# Antibody Fv substitutions against a DUF5348 protein

The target was a DUF5348 domain-containing protein from Bacillota.

Target sequence: MKMEIVHEQLKRWGELVIRTEGGQTFELHLGDTTFDYEKRVFSFRASGAEFVIDGDCVESIEMHFSGVED

Starting Fv, with VH and VL each numbered sequentially: VH: EVQLQQSGPVLVKPGASVKISCKASGYTISNFSMHWVRQSNGKSLEWIGRIIPSSGSTSYKHNFKDKASLTVDKSSSTAYMELHSLTSEDSAVYYCARNNLGYWGQGTTLTVSS VL: QAVVTQESALTTSPGETVTLTCRSSTGALTRSHDINWVQEKPDHLFTGLIAGTDYRFPGVPARFSGSLIGDKAALTITGAQTEDEAIYFCALLQNKGVVFGGGTKLTVL

Structure prediction before any mutation:
Amino acid sequence: MKMEIVHEQLKRWGELVIRTEGGQTFELHLGDTTFDYEKRVFSFRASGAEFVIDGDCVESIEMHFSGVED
Amino acid sequence: EVQLQQSGPVLVKPGASVKISCKASGYTISNFSMHWVRQSNGKSLEWIGRIIPSSGSTSYKHNFKDKASLTVDKSSSTAYMELHSLTSEDSAVYYCARNNLGYWGQGTTLTVSS
Amino acid sequence: QAVVTQESALTTSPGETVTLTCRSSTGALTRSHDINWVQEKPDHLFTGLIAGTDYRFPGVPARFSGSLIGDKAALTITGAQTEDEAIYFCALLQNKGVVFGGGTKLTVL
């Protein structure tokens, strides 16, 4: 899916669990994830490392309902 | 409905520690990160830090990394902030706010006085 | 480190359109930035209005909208109402944490 869709959902939910086409799973948080629209990548830090991910490689998004908001 | 209920006001002496609670209801606390923010006299807001309850991972503003400790008790649906080595400069109203700052607690007034 | 700047105060009238702005000292705000807007009403009642520059939270009246205008983030109230009198904070969300603006006191007369 397009990086814009990932960003739009992250704005709505504040955090997401994404799955890449390569089968990797990542937890994203609004503010901690930087979207670069010129390079078409997004980046974040986890476990003492920085991850740079192909922005258009996300296969699925998981988000948690908060009861009454959804 | 989503609610964040904070513990009551606290009066302590300089050098003390305090633990402020933020009880979440209407959602599963482990599904969303929690931010902590303070408001000082002059109406300014200052971000303190954030906890990701699923992993226990924390992030703090640099000047708070030795001042604040964030935890979550999933079984009681309660987030905590412990503040250490308090001075009068720490007197403020402290808030918890859910992940993208949509829902806020009612605030906890902390007064540090000799 | 970023400094986030807002108008200190604005006055409007019921039914008018008013725009509050939010500027960063480090440069232009673009679609790669995320700006939240938060409302404070009397007795320290905080409510989130906008996340990620333009997403309106559920339950927030449709008269509130977030956008980018030039190099700034903006909160627009289209048809202001007397209950919109409040203090409005913008927040720049970054990898290093959250930076709040000083807040804009909106008066509706």
């Amino acid at each position: 899916m397009k990086m814009e869709i990932v960003h739009e959902q992250l704005k709505r939910w504040g955090e997401l669990v994404i799955r890449t086409e390569g089968g990797q799973t990542f937890e994203l948080h609004l503010g901690d994830t930087t979207f670069d629209y010129e390079k078409r990548v997004f980046s974040f830090r986890a476990s003492g490392a920085e991850f740079v991910i192909d922005g258009d490689c996300v296969e699925s998004i998981e988000m948690h309902f908060s009861g009454v908001e959804d | 409905e989503v609610q964040l209920q904070q513990s009551g006001p606290v009066l302590v002496k300089p050098g003390a520690s305090v633990k402020i609670s933020c009880k979440a209801s209407g959602y599963t606390i482990s599904n969303f990160s929690m931010h902590w923010v303070r408001q000082s006299n002059g109406k300014s807001l200052e971000w303190i830090g954030r906890i990701i309850p699923s992993s226990g991972s924390t992030s703090y503003k640099h000047n708070f990394k030795d001042k604040a400790s964030l935890t979550v008790d999933k079984s009681s649906s309660t987030a905590y902030m412990e503040l250490h080595s308090l001075t009068s400069e720490d007197s403020a109203v402290y808030y918890c706010a859910r992940n993208n700052l949509g829902y806020w607690g009612q605030g906890t007034t902390l007064t540090v006085s000799s | 480190q970023a400094v986030v700047t807002q108008e200190s105060a604005l006055t409007t009238s019921p039914g008018e359109t008013v725009t509050l702005t939010c500027r960063s000292s480090t440069g232009a705000l673009t679609r790669s930035h995320d700006i939240n807007w938060v409302q404070e009403k009397p007795d320290h009642l905080f409510t989130g209005l906008i996340a990620g520059t333009d997403y309106r939270f559920p339950g927030v009246p449709a008269r509130f909208s977030g956008s980018l205008i030039g190099d700034k983030a903006a909160l627009t109230i289209t048809g202001a109402q007397t209950e919109d009198e409040a203090i409005y904070f913008c927040a720049l969300l970054q990898n290093k944490g959250v930076v709040f603006g000083g807040g804009t006191k909106l008066t509706v007369l």

All structures and outcomes below were predicted by computation, and none was measured experimentally.

## VH Ser33Asn + VH Arg50Met + VL Ser32Lys + VL Leu93Gln

Once these substitutions were made, the Fv was predicted to bind far more loosely, so the starting design remained the template. There, VH Ser33 hydrogen-bonded through its backbone to target Glu15, and VH Arg50 formed a salt bridge with target Asp32. VL Ser32 bonded to the backbone of target Phe35, while VL Leu93 lay against target Leu30 and Gly31. Methionine could not preserve the salt bridge, but the mutant had no reliable pose, and no single cause could be assigned.

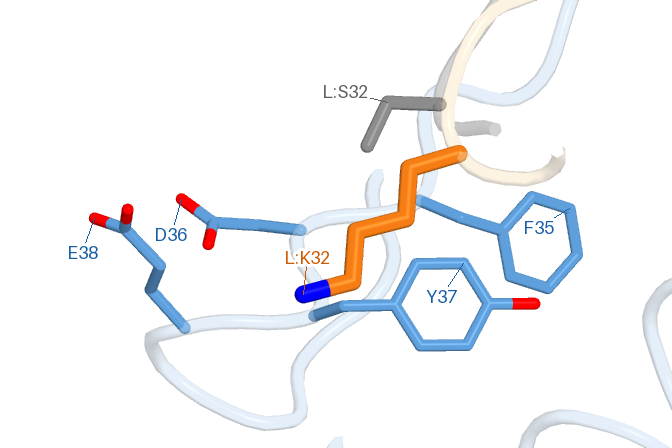
VL Ser32Lys beside target Phe35, Asp36 and Tyr37, with the old side chain gray, the new one orange and target residues blue. Here and below, any dashes link polar atoms that lie close in one sampled model; a bond that most other predictions lack is treated as absent in the text.

## VH Arg50Asn + VH Asn100Ser + VL Ser32Thr + VL Tyr55Asn

This mutant probably bound far worse, judging by the prediction, and was dropped. Besides removing the charge facing target Asp32, it altered VH Asn100, which had hydrogen-bonded to the backbone of target Lys11 and Arg12, and VL Tyr55, which had rested against those same residues. The new contacts could not be modelled with confidence.

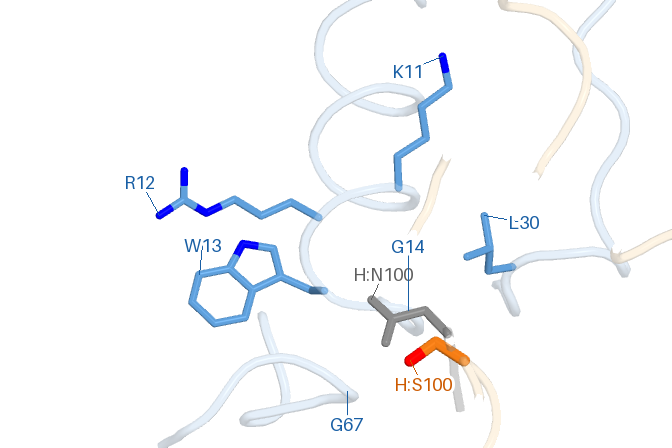
VH Asn100Ser with target Lys11 through Gly14 and Leu30.

## VH Gly26Asp + VH Ile52Thr + VL Tyr55Trp + VL Leu93Tyr

This mutant was predicted to bind about as well, and the template stood. VL Tyr93 still covered target Leu30 and Gly31, suggesting room for a ring. VL Trp55 kept its packing against target Arg12 but not Lys11, the smaller VH Thr52 only grazed target His29, and VH Asp26 stayed peripheral. Hydrogen bonds were both gained and lost elsewhere, so opposing effects may have cancelled.

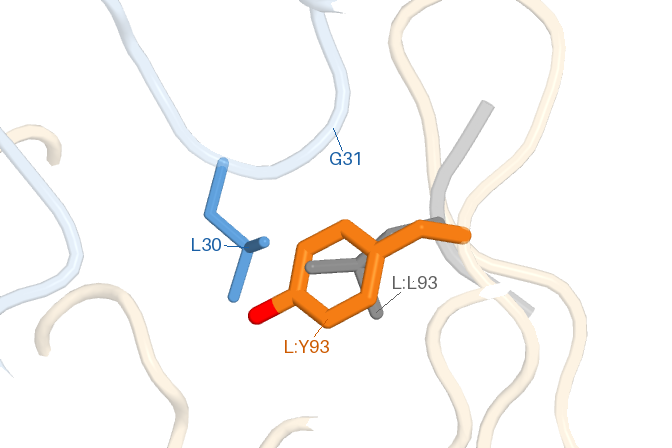
VL Leu93Tyr beside target Leu30 and Gly31.

## VL Tyr55Asp

VL Tyr55Asp left the Fv a far weaker predicted binder, without a dependable pose, and was rejected. An acid might have seemed a natural partner for target Lys11 and Arg12, but tyrosine had packed against them, plausibly using their long hydrocarbon stems. Aspartate offered little such surface. It may also have added repulsion, since neighbouring VL Asp54 already sat close to target Glu8.

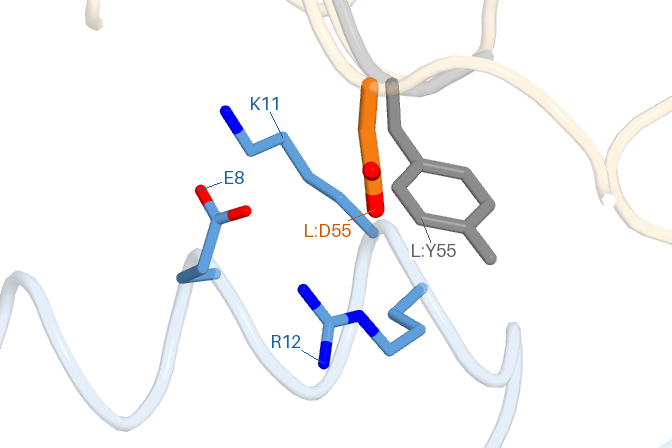
VL Tyr55Asp with target Glu8, Lys11 and Arg12.

## VH Asn99Arg + VH Tyr103Lys + VL Ser32Gln + VL Asp34Asn

With these substitutions, the modelled Fv held the target far less firmly, and the template was unchanged. VH Asn99 had bonded to the backbone of target Trp13, and VL Asp34 to target His7. A bulky arginine or the loss of the acid could have disturbed these sites, but the mutant's placement was too uncertain to tell.

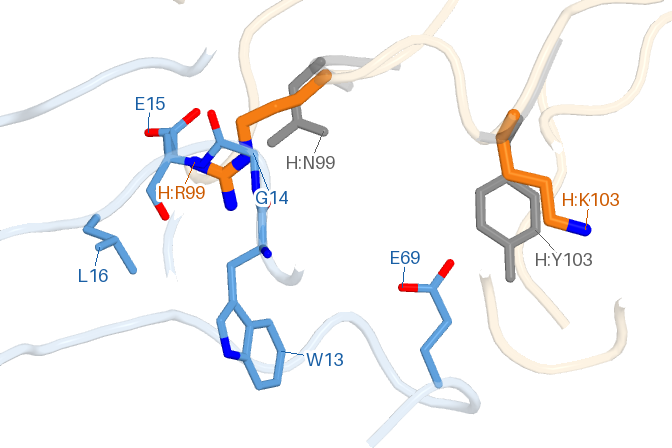
VH Asn99Arg + VH Tyr103Lys laid onto the template's pose, near target Trp13, Gly14, Glu15 and Glu69.

## VH Arg98Leu

Once VH Arg98Leu was introduced, the Fv was predicted to bind more tightly, and this mutant became the template. Arginine had formed a salt bridge with target Glu69, whereas leucine made no persistent target contact. VH Asn99 and VH Asn100 also lost bonds to the target backbone, while VL Lys96 gained contact with target Asp32. These contacts did not explain the improvement; leucine may have acted indirectly by reshaping CDR-H3.

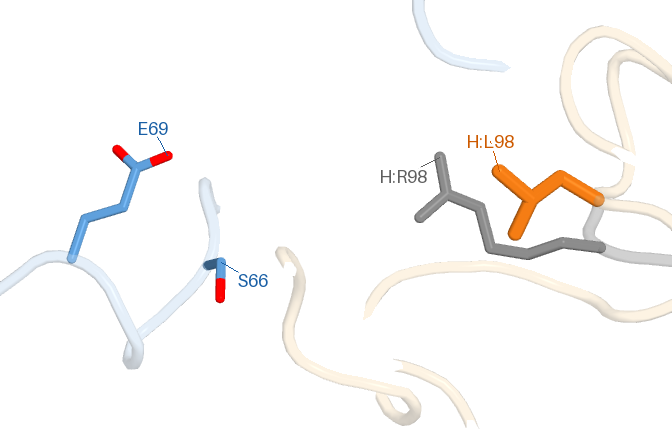
VH Arg98Leu with target Ser66 and Glu69.

## VH Tyr27Ala + VH Thr28Ile + VL Ser32Tyr + VL Tyr55His

According to the model, this mutant probably bound far worse, and it was discarded. In the template, VH Tyr27 lay against target Ser66, while VH Thr28 and VL Ser32 bonded to the target backbone at Gly67 and Phe35, respectively. Removing a ring and replacing small hydroxyl side chains could each have hurt, as could changing VL Tyr55. No trustworthy pose emerged to separate these possibilities.

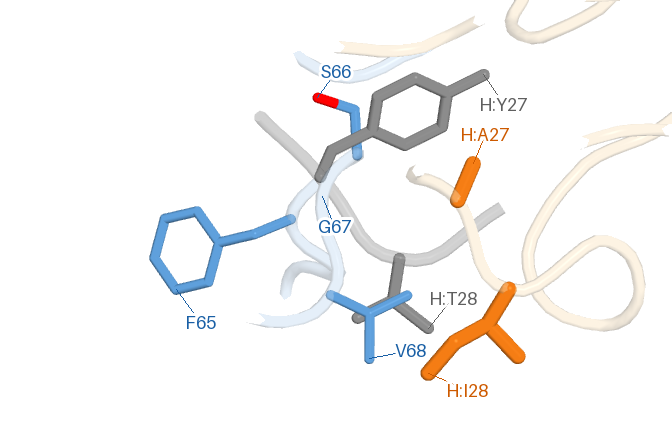
VH Tyr27Ala + VH Thr28Ile alongside target Phe65 through Val68.

## VH Asn100Gln

The VH Asn100Gln mutant was computed to bind about as well as the template, which was retained. Asparagine by now only brushed target Lys11 through Gly14. The longer glutamine hydrogen-bonded to the backbone of target Lys11 and reached target Gly14 and Leu30, yet the added contacts brought no clear benefit.

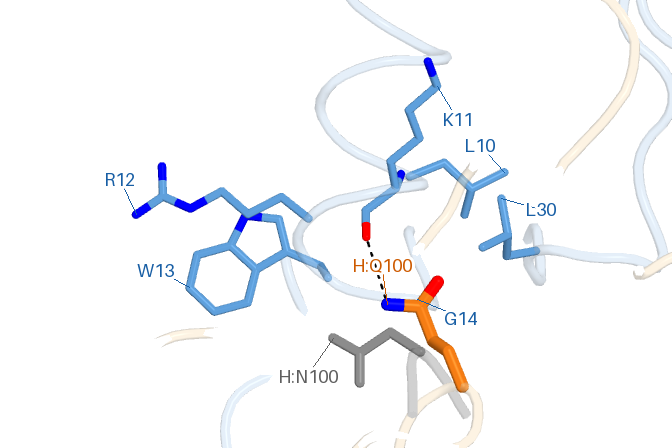
VH Asn100Gln with target Leu10 through Gly14 and Leu30.

## VH Asn31Arg + VH Phe32Asn + VH Asn100Gln + VL Tyr55Ile

Together these substitutions left the Fv a stronger predicted binder, and all entered the template. VH Asn31 had bonded to the backbone of target His64 and Phe65. Arginine kept contact with His64, extended across target Glu15 and formed a salt bridge with target Glu27, a plausible match for this acidic patch.

VH Asn32, like the phenylalanine, made only glancing contact. VH Gln100 met target Gly14 and Leu30, VL Ile55 preserved the packing against target Lys11 and Arg12, and VH Ser33 lost its hydrogen bonding to target Glu15. The new salt bridge was an attractive explanation, but no mutant isolated it.

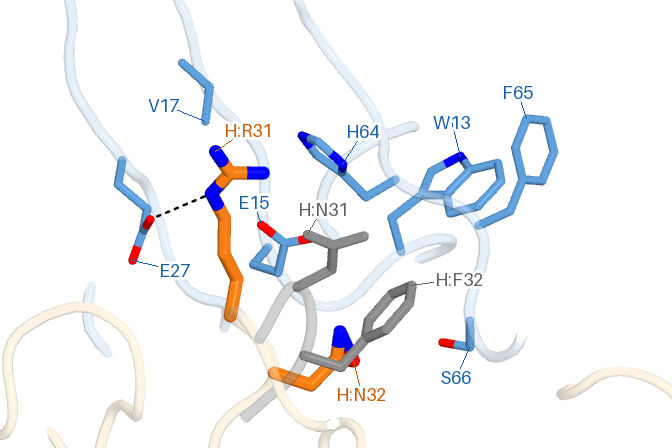
VH Asn31Arg + VH Phe32Asn among target Trp13, Glu15, Glu27 and His64.

## VH Ile52Lys

With VH Ile52Lys, the Fv was expected to hold the target about as firmly, so the template kept isoleucine. Lysine retained the contact with target His29 and added a salt bridge to target Asp32, while VL Lys96 lost its contacts with target Gly31 and Asp32. Another positive charge may have offered little where VH Arg50 already paired with that acid.

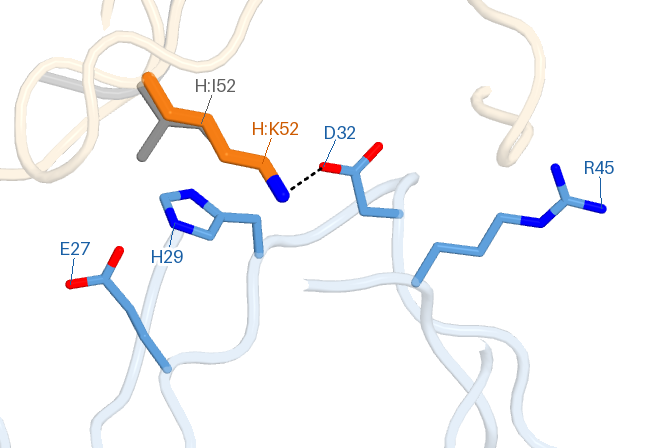
VH Ile52Lys near target Glu27, His29, Asp32 and Arg45.

## VL Gly52Phe

Once VL Gly52Phe was in place, predicted binding was far looser, and the substitution was rejected. Glycine had approached closely enough to hydrogen-bond through its backbone to target Lys11. A phenyl ring probably could not fit there, although no credible pose was available to confirm a clash.

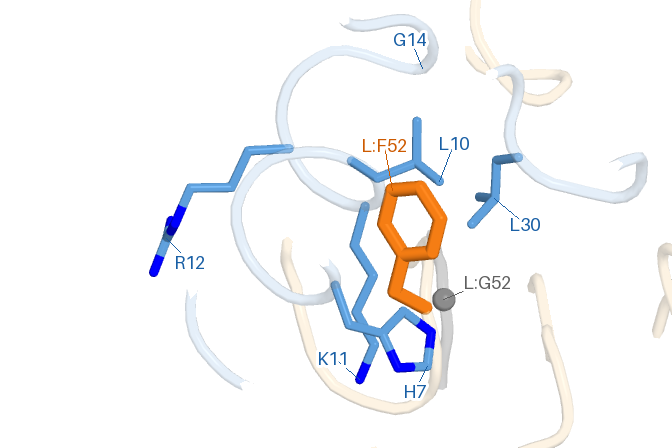
VL Gly52Phe laid onto the template's pose, near target His7, Leu10, Lys11 and Leu30.

## VL Lys96Ala

The VL Lys96Ala mutant probably bound better, going by the prediction, and became the template. Alanine kept the backbone-to-backbone hydrogen bond with target Gly31 and the contact with target Asp32, while VL Leu93 gained packing against target Gly31. The long lysine was apparently unnecessary, and trimming it may have eased crowding or repulsion near target Arg45.

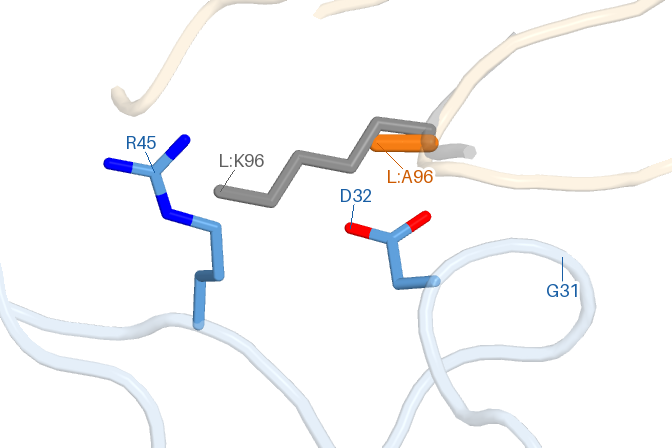
VL Lys96Ala with target Gly31, Asp32 and Arg45.

## VL Ile55Leu

VL Ile55Leu left the Fv a weaker binder in the model, so isoleucine stayed. Both isomers rested against target Lys11 and Arg12, and the contacts alone did not account for the difference. Branching nearer the backbone may have given isoleucine a better fit.

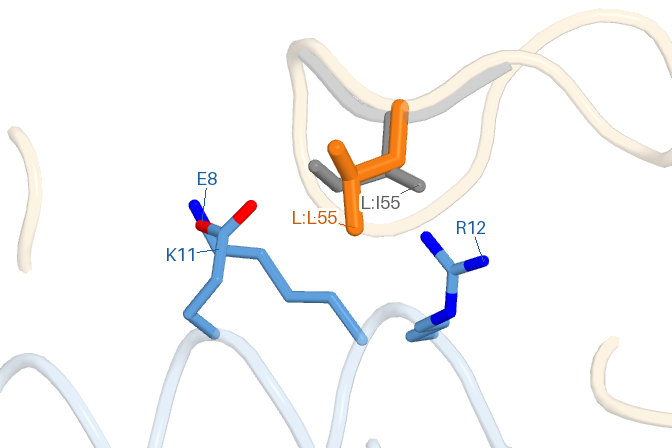
VL Ile55Leu beside target Glu8, Lys11 and Arg12.

## VH Arg50Thr + VL Asp34Gln + VL Ala51Ile + VL Ala96Arg

With this combination, the Fv was predicted to hold the target far less firmly, and the template stood. The mutant removed the charged partners of target Asp32 and His7, enlarged a framework residue beside target Lys11, and restored a long basic side chain at VL position 96. It could not be placed reliably, and any of these changes might have contributed.

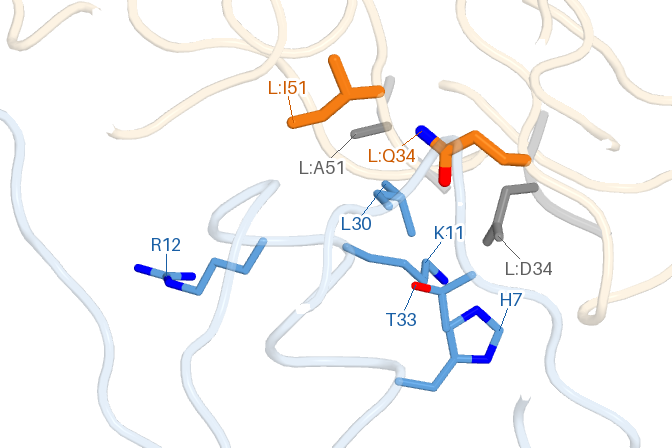
VL Asp34Gln + VL Ala51Ile near target His7, Lys11 and Leu30.

## VH Ser30Arg + VH Arg31Leu + VL Asp34Glu + VL Asn95Glu

Once it carried these substitutions, the modelled Fv bound far more loosely, and none was kept. VH Leu31 gave up arginine's contacts with target Glu15, Glu27 and His64, and VH Arg30 merely skimmed target His64. VL Glu34 still bonded to target His7, and VL Glu95 gained a salt bridge with target Arg45. Losing the acidic patch may have outweighed that gain.

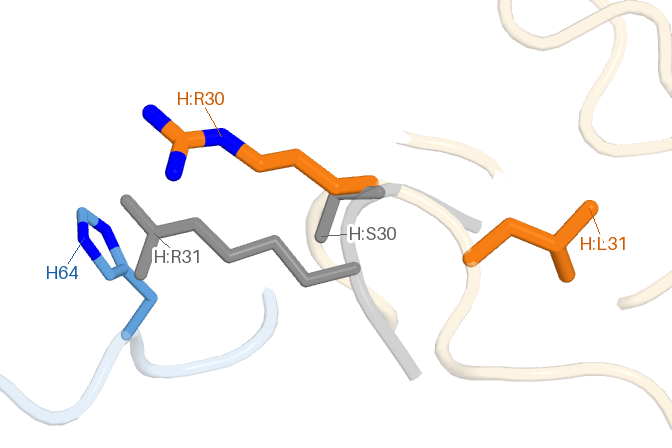
VH Ser30Arg + VH Arg31Leu near target His64, with the template laid onto the mutant's pose.

## VH Ser33Arg + VL Arg31Lys + VL Ser32Gly + VL Asp34Glu

This mutant was predicted to bind far worse and was set aside. VH Arg33 engaged target His29, Leu30 and Asp32, where serine had scarcely reached His29. VL Lys31 and VL Glu34 maintained contact with target Tyr37 and His7, respectively. However, VL Gly32 lost the bond to target Phe35, and VH Arg31 lost its hold on target Glu15 and Glu27. The acidic patch was again implicated, though both mutants that showed its loss also carried VL Asp34Glu.

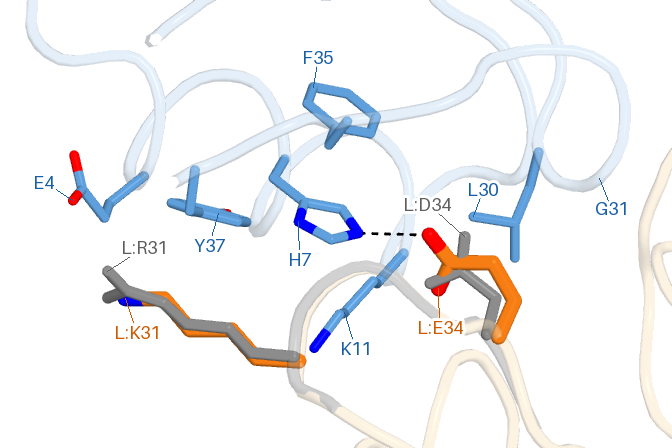
VL Arg31Lys + VL Asp34Glu with target His7, Leu30, Phe35 and Tyr37.

## VH Asn31Arg + VH Phe32Asn + VH Arg98Leu + VH Asn100Gln + VL Tyr55Ile + VL Lys96Ala

The best design combined these substitutions. It had a confidently modelled interface and was predicted to bind far better than the starting Fv.

Final sequence: VH: EVQLQQSGPVLVKPGASVKISCKASGYTISRNSMHWVRQSNGKSLEWIGRIIPSSGSTSYKHNFKDKASLTVDKSSSTAYMELHSLTSEDSAVYYCALNQLGYWGQGTTLTVSS VL: QAVVTQESALTTSPGETVTLTCRSSTGALTRSHDINWVQEKPDHLFTGLIAGTDIRFPGVPARFSGSLIGDKAALTITGAQTEDEAIYFCALLQNAGVVFGGGTKLTVL

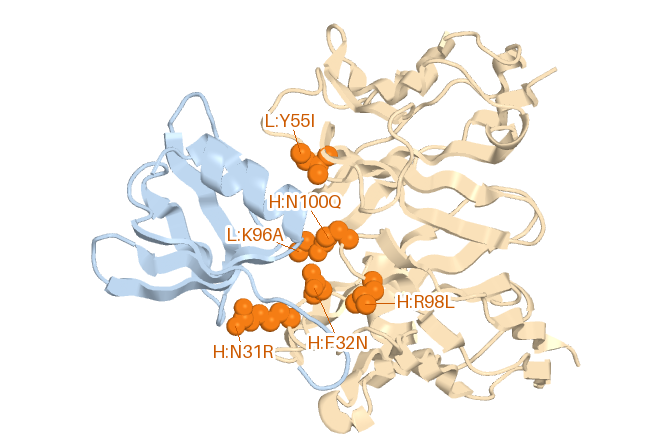
The final complex, with the target pale blue, the Fv pale orange and the substituted side chains as orange spheres.

The predictions favored arginines at VH positions 31 and 50, facing target Glu27 and Asp32. Around them, VH Tyr27, VH Ile52 and VL Arg31 supplied packing against target Ser66, His29 and Tyr37, respectively, while VH Gln100 and VL Leu93 covered target Leu30. Short polar side chains provided hydrogen bonds: VH Asn32 to target Trp13, VH Ser54 to target Glu27, VL Ser32 to target Phe35 and VL Asp34 to target His7. VL Asp54 paired with target Lys11, and the CDR-L3 backbone held target Gly31. Most of these preferences rested on modelled contacts and combined substitutions.

Single substitutions gave firmer support for leucine over arginine at VH position 98, glycine at VL position 52, alanine over lysine at VL position 96, and nonpolar surface at VL position 55, with isoleucine ahead of leucine. The predictions disfavored bulk at VL position 52, an acid at VL position 55, and combinations that replaced VH Arg31, VH Arg50, VL Ser32 or VL Asp34. An added salt bridge or hydrogen bond did not by itself ensure better predicted binding.